Substitutions in a minibinder against an EthD domain-containing protein

The target is an EthD domain-containing protein from Hyphomicrobiales.

Target sequence: MIKHISFIKRHANVSREEFRKYWEEVHAPLVREALPTLKKYVGNFTIEEDKENNWGLETRGNVLDCDLVVELHFDSIADMHKSMQGPGWLNDKRRASSSTVIDYKVMQMVITEVVDIPLK

Starting binder sequence: MDEIYEFFEDLFEEILFLFNEIIKYYEEKGEKEKEKFYKVLKEFFESQFKRFYKEYKNGELDPEKIEFYYNLFQGFKVMVEEEAPYVKL

This is the structural model for those sequences.
Amino acid sequence: MIKHISFIKRHANVSREEFRKYWEEVHAPLVREALPTLKKYVGNFTIEEDKENNWGLETRGNVLDCDLVVELHFDSIADMHKSMQGPGWLNDKRRASSSTVIDYKVMQMVITEVVDIPLK
Amino acid sequence: MDEIYEFFEDLFEEILFLFNEIIKYYEEKGEKEKEKFYKVLKEFFESQFKRFYKEYKNGELDPEKIEFYYNLFQGFKVMVEEEAPYVKL
């Protein structure tokens, strides 16, 4: 199991409420249709409370300034490439749905291998 | 007369026409999910034009903001034009 993880900042002219509604109602449906090998799709909206102090916890670094962390789960890198090099992902409508709300100048992404640690 | 504002107003009217035709088509077909999709997209589109207009009136449009709005409205245009053949425009 692998994850394609994106760290997304909205355009400055978009409110968080507008961004969330658009992402859930417009963008996510297009992404879901565009990735036939996708196994799971998760959006993690950041919580703005106490960003500077991270709820008063002493943390191991700075709080990341982003609006949403998107997880795209695939069985393998090969399956991910099959979807992302396919016609659905390269479609102009899906691409436009991203550029209308996402600040690509600051967007970051990683591809990760999942290791589950059992809890007792 | 501000040629930049007129350009964006003409572009807005063009895109708005397509939104309304697409929404009307899906309403008549009873396709509730697609109707909702385009209504939400239209709301966002209209909200962005209102912000553009406010910034224009306040003299806040620098070249970087003009480029941002141009790309934004071209993105909306792409989205509605991709749908237009399917709704008989």

All structures and changes in binding described here are computed, and none is measured.

Q: What does p.Val40Asn/p.Arg51Thr/p.Phe68Thr do to the starting binder, our first reference? Its Val40 rests against target Lys21, Glu25 and Val26. Arg51 binds target Glu18 and the Asn13 backbone, and Phe68 lies on target His11 and Asn13.

A: Computed binding goes down, and the mutant has no reliable pose. Losing nonpolar packing and a salt bridge together may be too much, though no single substitution can be blamed.

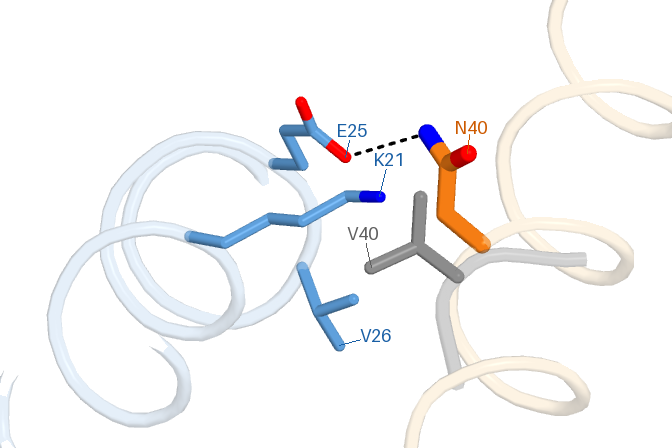
Binder p.Val40Asn beside target Lys21, Glu25 and Val26, with the old side chain gray, the new one orange and target residues blue. Dashes in these pictures mark polar contacts in a single prediction; the text goes by what most predictions agree on, which may be fewer bonds.

Q: How does p.Lys36Arg/p.Gln48Leu/p.Phe68Leu fare? Binder Lys36 forms a salt bridge with target Glu25, while Gln48 hydrogen-bonds to the backbone of the target loop at Asn13, the loop Phe68 covers.

A: Computed binding goes down, again without a trustworthy pose. Arginine preserves the charge, so suspicion falls on the leucines, which supply neither a side-chain hydrogen bond nor a flat ring.

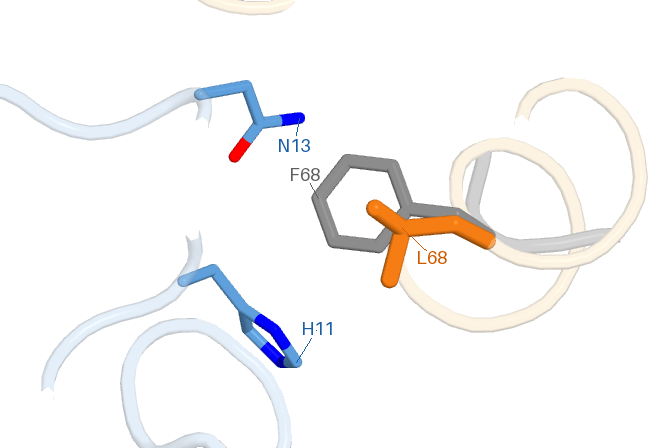
Binder p.Phe68Leu with target His11 and Asn13.

Q: What about p.Phe44Arg alone? Phe44, on the binder's second helix, nestles among target Val14, Glu18, Tyr22, Thr100 and Val101.

A: Computed binding goes down sharply, and the binder can no longer be placed with confidence. Despite the nearby Glu18, this pocket is largely nonpolar, and burying a charge there is probably costly.

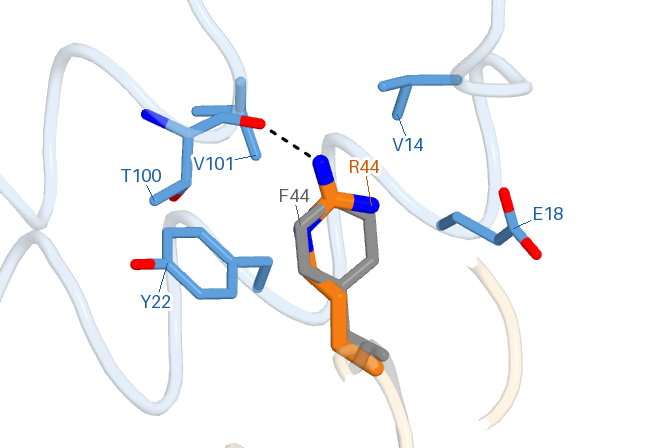
Binder p.Phe44Arg among target Val14, Glu18, Tyr22, Thr100 and Val101.

Q: Binder Val78, on the third helix, leans on target Asp92 and Ala96. What follows from p.Val78Ile?

A: Computed binding holds roughly steady, so the reference stays. Isoleucine touches the same residues, and its extra carbon seems to fit without adding anything useful.

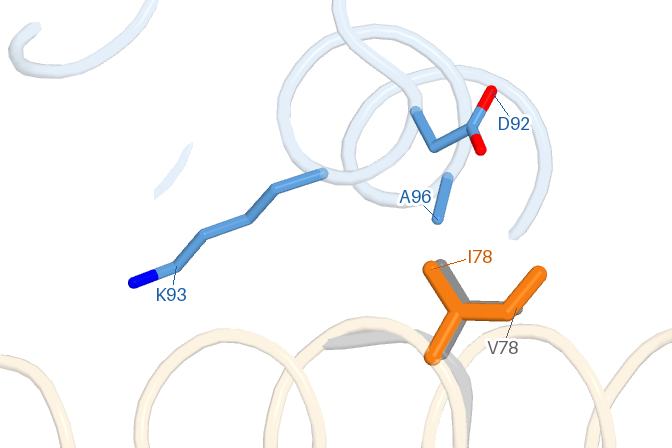
Binder p.Val78Ile near target Asp92, Lys93 and Ala96.

Q: What happens with p.Ser47Val/p.Arg51Lys/p.Glu64Asp? Binder Ser47 and Arg51 both engage target Glu18, by hydrogen bond and salt bridge respectively, and Glu64 pairs with target Lys105.

A: There is little change in computed binding, and the mutant is set aside. Lys51 keeps arginine's links to target Asn13 and Glu18. Val47 only grazes Glu18 and Asp64 has no lasting partner, suggesting that the bonds they give up are dispensable.

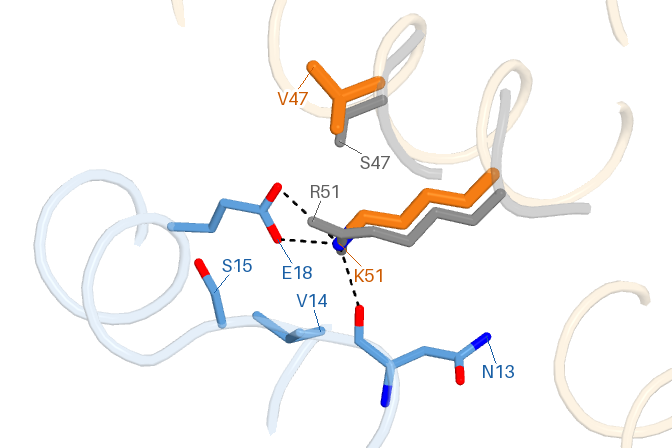
Binder p.Arg51Lys and p.Ser47Val with target Asn13, Val14, Ser15 and Glu18.

Q: And p.Ser47Glu/p.Glu55Ile/p.Met79Leu? Binder Ser47 bonds to target Glu18, Glu55 brushes target Asn13, and Met79 sits against target Lys93, Ala96 and Ser97.

A: Computed binding goes down. Leu79 retains methionine's contacts and Ile55 makes no stable ones, but Glu47 puts a negative charge beside target Glu18, a plausible source of repulsion. Binder Glu64 and Tyr69 also lose their bonds to target Lys105 and Asn13.

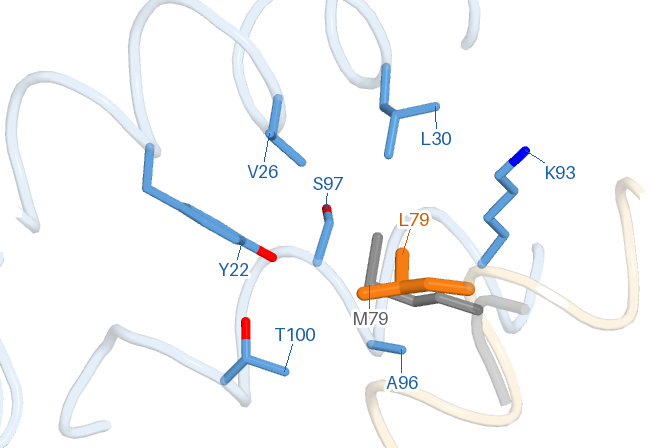
Binder p.Met79Leu amid target residues including Lys93, Ala96 and Ser97.

Q: What comes of p.Ser47Asn/p.Lys54Glu/p.Leu72Asn? Binder Ser47 is again paired with target Glu18, Lys54 has no regular partner, and Leu72 presses on target Thr100.

A: Computed binding goes up, and this mutant becomes the reference. Asn47 keeps the hydrogen bond to Glu18, and Glu54 stays clear of the target. Asn72 bonds to the Thr100 backbone, while binder Phe76 now packs against that threonine. Combining a backbone bond with fresh packing may explain the gain, though the substitutions are not tested separately.

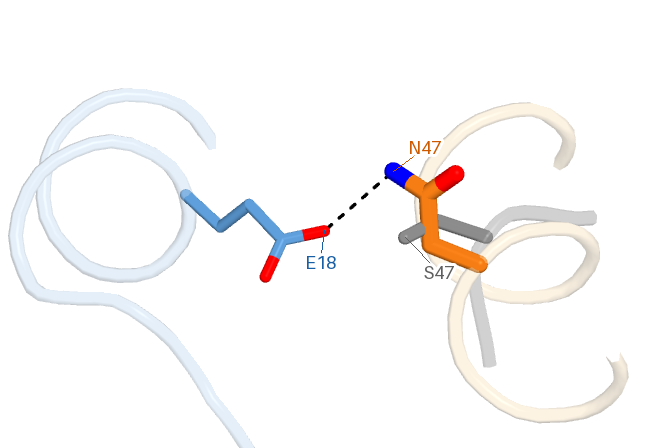
Binder p.Ser47Asn beside target Glu18.

Q: Binder Gln48 hydrogen-bonds to target Asn13. What is the effect of p.Gln48Ala?

A: Computed binding goes down. Alanine cannot make that bond, and the helix appears to shift: binder Lys36 loses target Glu25, and Phe44 takes over from Val40 against target Lys21 and Val26. The glutamine may help position the helix.

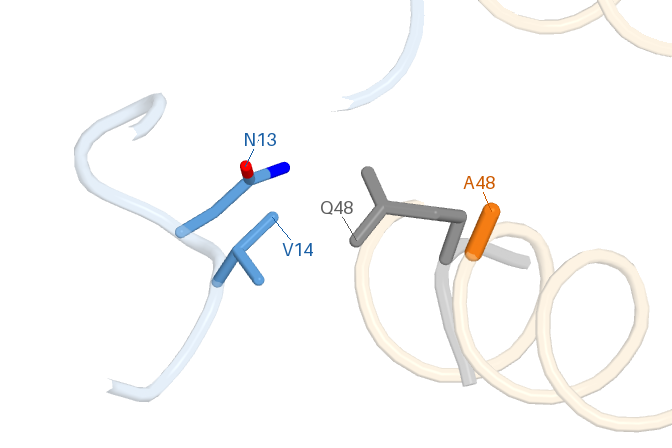
Binder p.Gln48Ala near target Asn13 and Val14.

Q: How does p.Lys36Arg behave by itself, at the binder's salt bridge to target Glu25?

A: Computed binding goes up, so Arg36 joins the reference. The bridge persists, although the arginine also approaches the positive target Lys21. Its broad guanidinium group may grip Glu25 better. This also supports suspecting the leucines in the earlier mutant containing it.

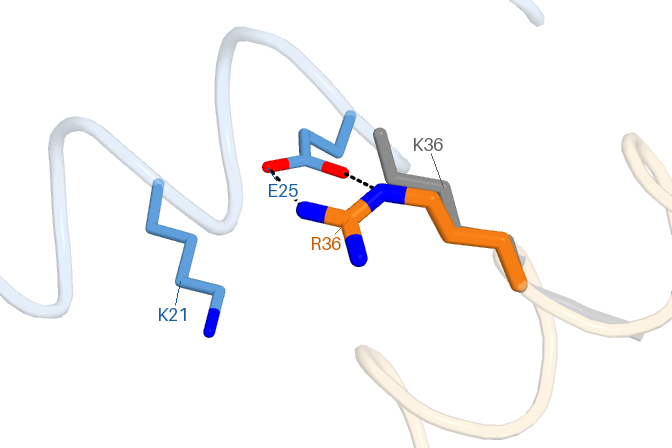
Binder p.Lys36Arg with target Lys21 and Glu25.

Q: Binder Arg36 now lies near target Lys21 and pairs with Glu25. What does p.Arg36Ile do?

A: Down goes computed binding. Isoleucine has no lasting contact with the target, so any relief from repulsion by Lys21 apparently fails to repay the lost salt bridge.

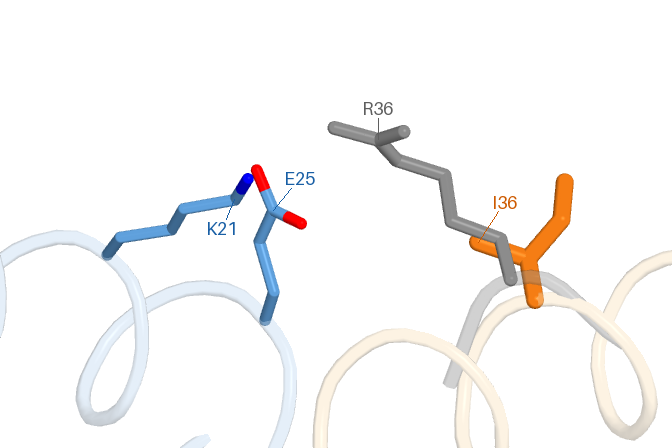
Binder p.Arg36Ile with target Lys21 and Glu25.

Q: What about p.Phe37Gln/p.Met79Leu? Binder Phe37 covers target Val26 and Leu30, and Met79 spans target Lys93, Ala96, Ser97 and Thr100.

A: Computed binding goes down a long way. Gln37 reaches only Val26, and Leu79 only Lys93 and Ser97. Binder Lys34 also ends up near target Lys93, a like charge. Thinner packing and that repulsion could both contribute in this setting.

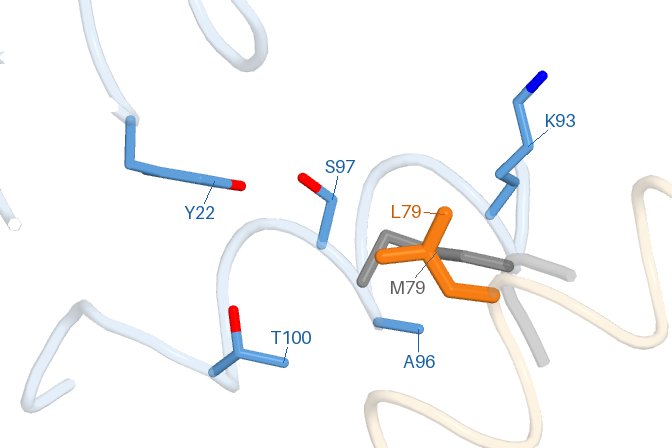
Binder p.Met79Leu with target Tyr22, Lys93, Ala96, Ser97 and Thr100.

Q: How does p.Phe37Lys/p.Glu64Tyr/p.Glu83Asp compare? Binder Phe37 lies over target Val26 and Leu30, while Glu64 and Glu83 form salt bridges with target Lys105 and Lys93 respectively.

A: By a wide margin, computed binding goes down, and no dependable pose emerges. A charged lysine on that nonpolar patch is a likely cause, but the other substitutions may share responsibility.

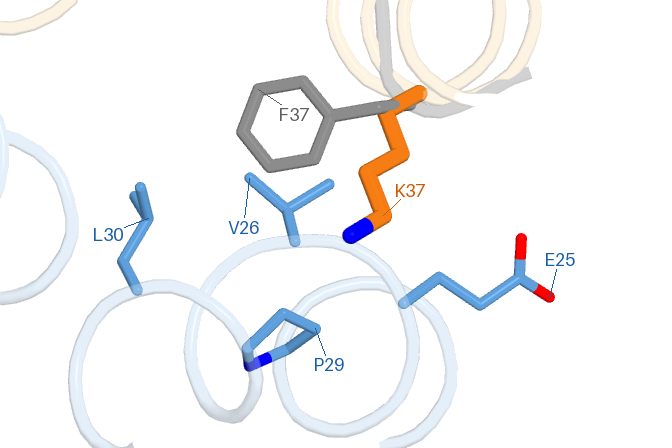
Binder p.Phe37Lys near target Glu25, Val26, Pro29 and Leu30.

Q: What results from p.Arg36Met/p.Phe44Val/p.Tyr69Phe? Binder Arg36 pairs with target Glu25, Phe44 fills the pocket around target Tyr22, and Tyr69 hydrogen-bonds to target Asn13.

A: Computed binding goes down steeply. Met36 and Phe69 merely skim their former partners, and Val44 reaches only Tyr22. An underfilled pocket fits the earlier sensitivity of position 44, although the lost polar bonds probably matter too.

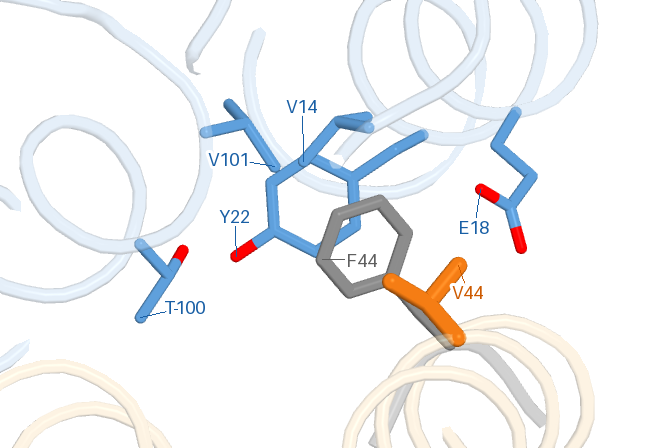
Binder p.Phe44Val among target Val14, Glu18, Tyr22, Thr100 and Val101.

Q: What happens with p.Leu41Ala/p.Arg51Lys? Binder Leu41 contacts target Tyr22 and Val26, and Arg51 engages target Asn13 and Glu18.

A: Computed binding goes up, and both substitutions enter the reference. Lys51 preserves arginine's interactions, while Ala41 touches only Val26. The contacts do not explain the gain. A smaller residue might let the helix settle more comfortably, but that is a guess.

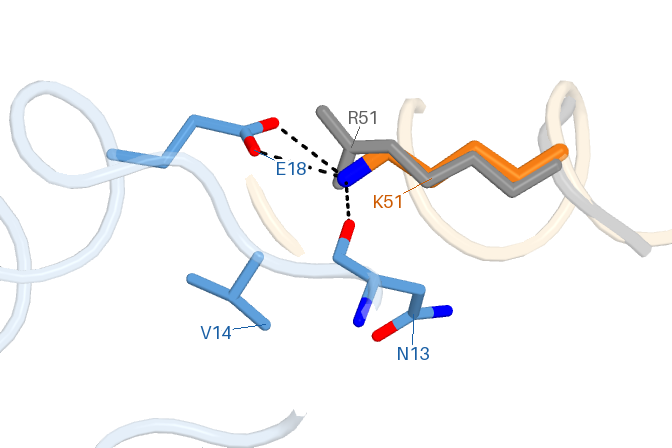
Binder p.Arg51Lys with target Asn13, Val14 and Glu18.

Q: How does p.Phe37Gln/p.Phe76Leu/p.Met79Leu fare? In this reference, binder Phe37 rests on target Val26 and Leu30, Phe76 on target Thr100, and Met79 on target Ser97.

A: Computed binding goes up, making this the new reference. Gln37 both packs against Val26 and hydrogen-bonds to its backbone. Leu76 stays on Thr100, and Leu79 meets Lys93. Binder Lys34 gains a salt bridge with target Glu33 and Phe44 reaches Thr100, although Asn47 and Phe44 lose touch with Glu18.

Gln37 and Leu79 together brought a large drop earlier. They now come with Leu76, Ala41 and Lys51, so their value seems to depend on the rest of the binder, perhaps because smaller neighbors allow a different fit.

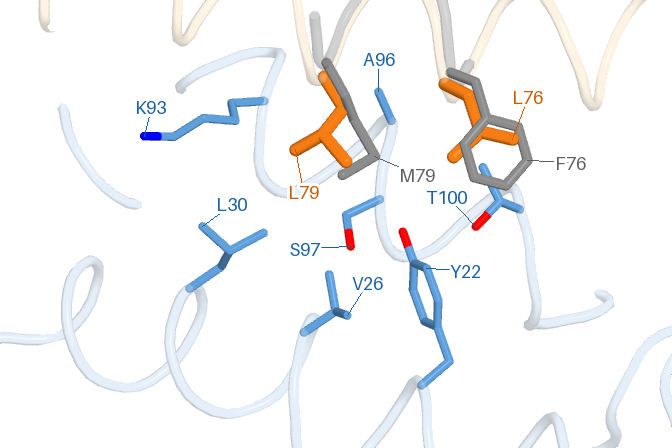
Binder p.Met79Leu and p.Phe76Leu amid target residues including Lys93, Ser97 and Thr100.

Q: What does p.Glu43Gln/p.Glu83Asp/p.Tyr86Trp do? Binder Glu43 and Glu83 pair with target Lys21 and Lys93 respectively, and Tyr86 has no consistent contact.

A: Computed binding goes down, so the reference stands. Asp83 keeps its salt bridge, Trp86 finds no partner, and binder Asn47 regains its bond to target Glu18. Neutral Gln43 lets go of Lys21, which is the likeliest reason for the drop.

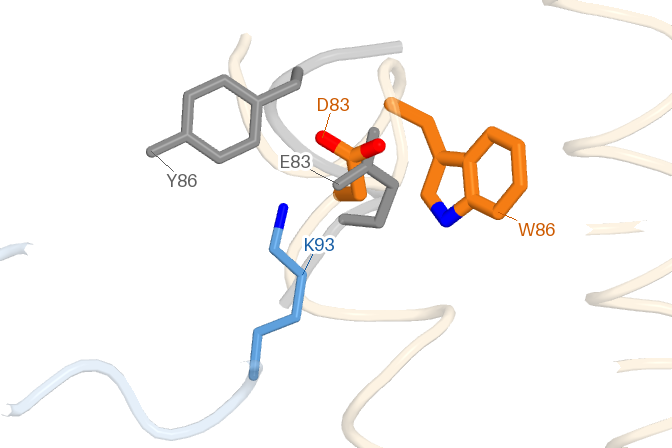
Binder p.Glu83Asp and p.Tyr86Trp with target Lys93.

The best design overall carries p.Lys36Arg/p.Phe37Gln/p.Leu41Ala/p.Ser47Asn/p.Arg51Lys/p.Lys54Glu/p.Leu72Asn/p.Phe76Leu/p.Met79Leu. Its computed binding is far above that of the starting binder, and its interface is modelled with confidence.

Final binder sequence: MDEIYEFFEDLFEEILFLFNEIIKYYEEKGEKEKERQYKVAKEFFENQFKKFYEEYKNGELDPEKIEFYYNNFQGLKVLVEEEAPYVKL

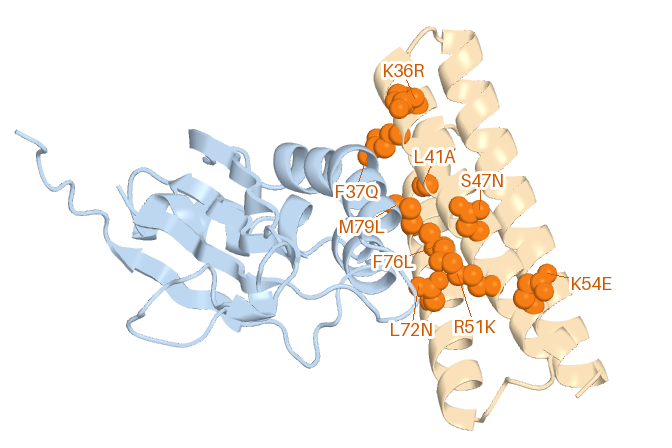
The whole final complex, with the target pale blue, the binder pale orange and side chains that differ from the start as orange spheres.

For this target, the predictions favor a large aromatic side chain at binder position 44, set among target Val14, Tyr22, Thr100 and Val101. Around it, the best design uses modest nonpolar residues: Val40 and Ala41 against target Val26, Leu76 against Thr100, and Val78 and Leu79 against the helix bearing Asp92, Lys93 and Ala96.

The predictions also favor complementary charges. Arginine at binder position 36 suits target Glu25, and either arginine or lysine at 51 suits Glu18. Acidic residues at 43 and 83 meet target Lys21 and Lys93, and binder Lys34 meets target Glu33.

Neutral polar groups complete the modelled fit, with binder Gln37 and Asn72 bonding to the target backbone at Val26 and Thr100. Binder Phe68 and Tyr69 hold the target's Asn13 loop. Gln48 is worth retaining on the evidence of its alanine mutant, although it is not among the final contacts.

The predictions argue against a charged or small residue at binder position 44 and against removing the positive charge at 36. Less certainly, because they come with other substitutions, they disfavor lysine at 37, an acid at 47 and loss of the acid at 43. Positions 37 and 79 are best judged together with their neighbors, since the same pair of substitutions appears in both a large predicted loss and a predicted gain.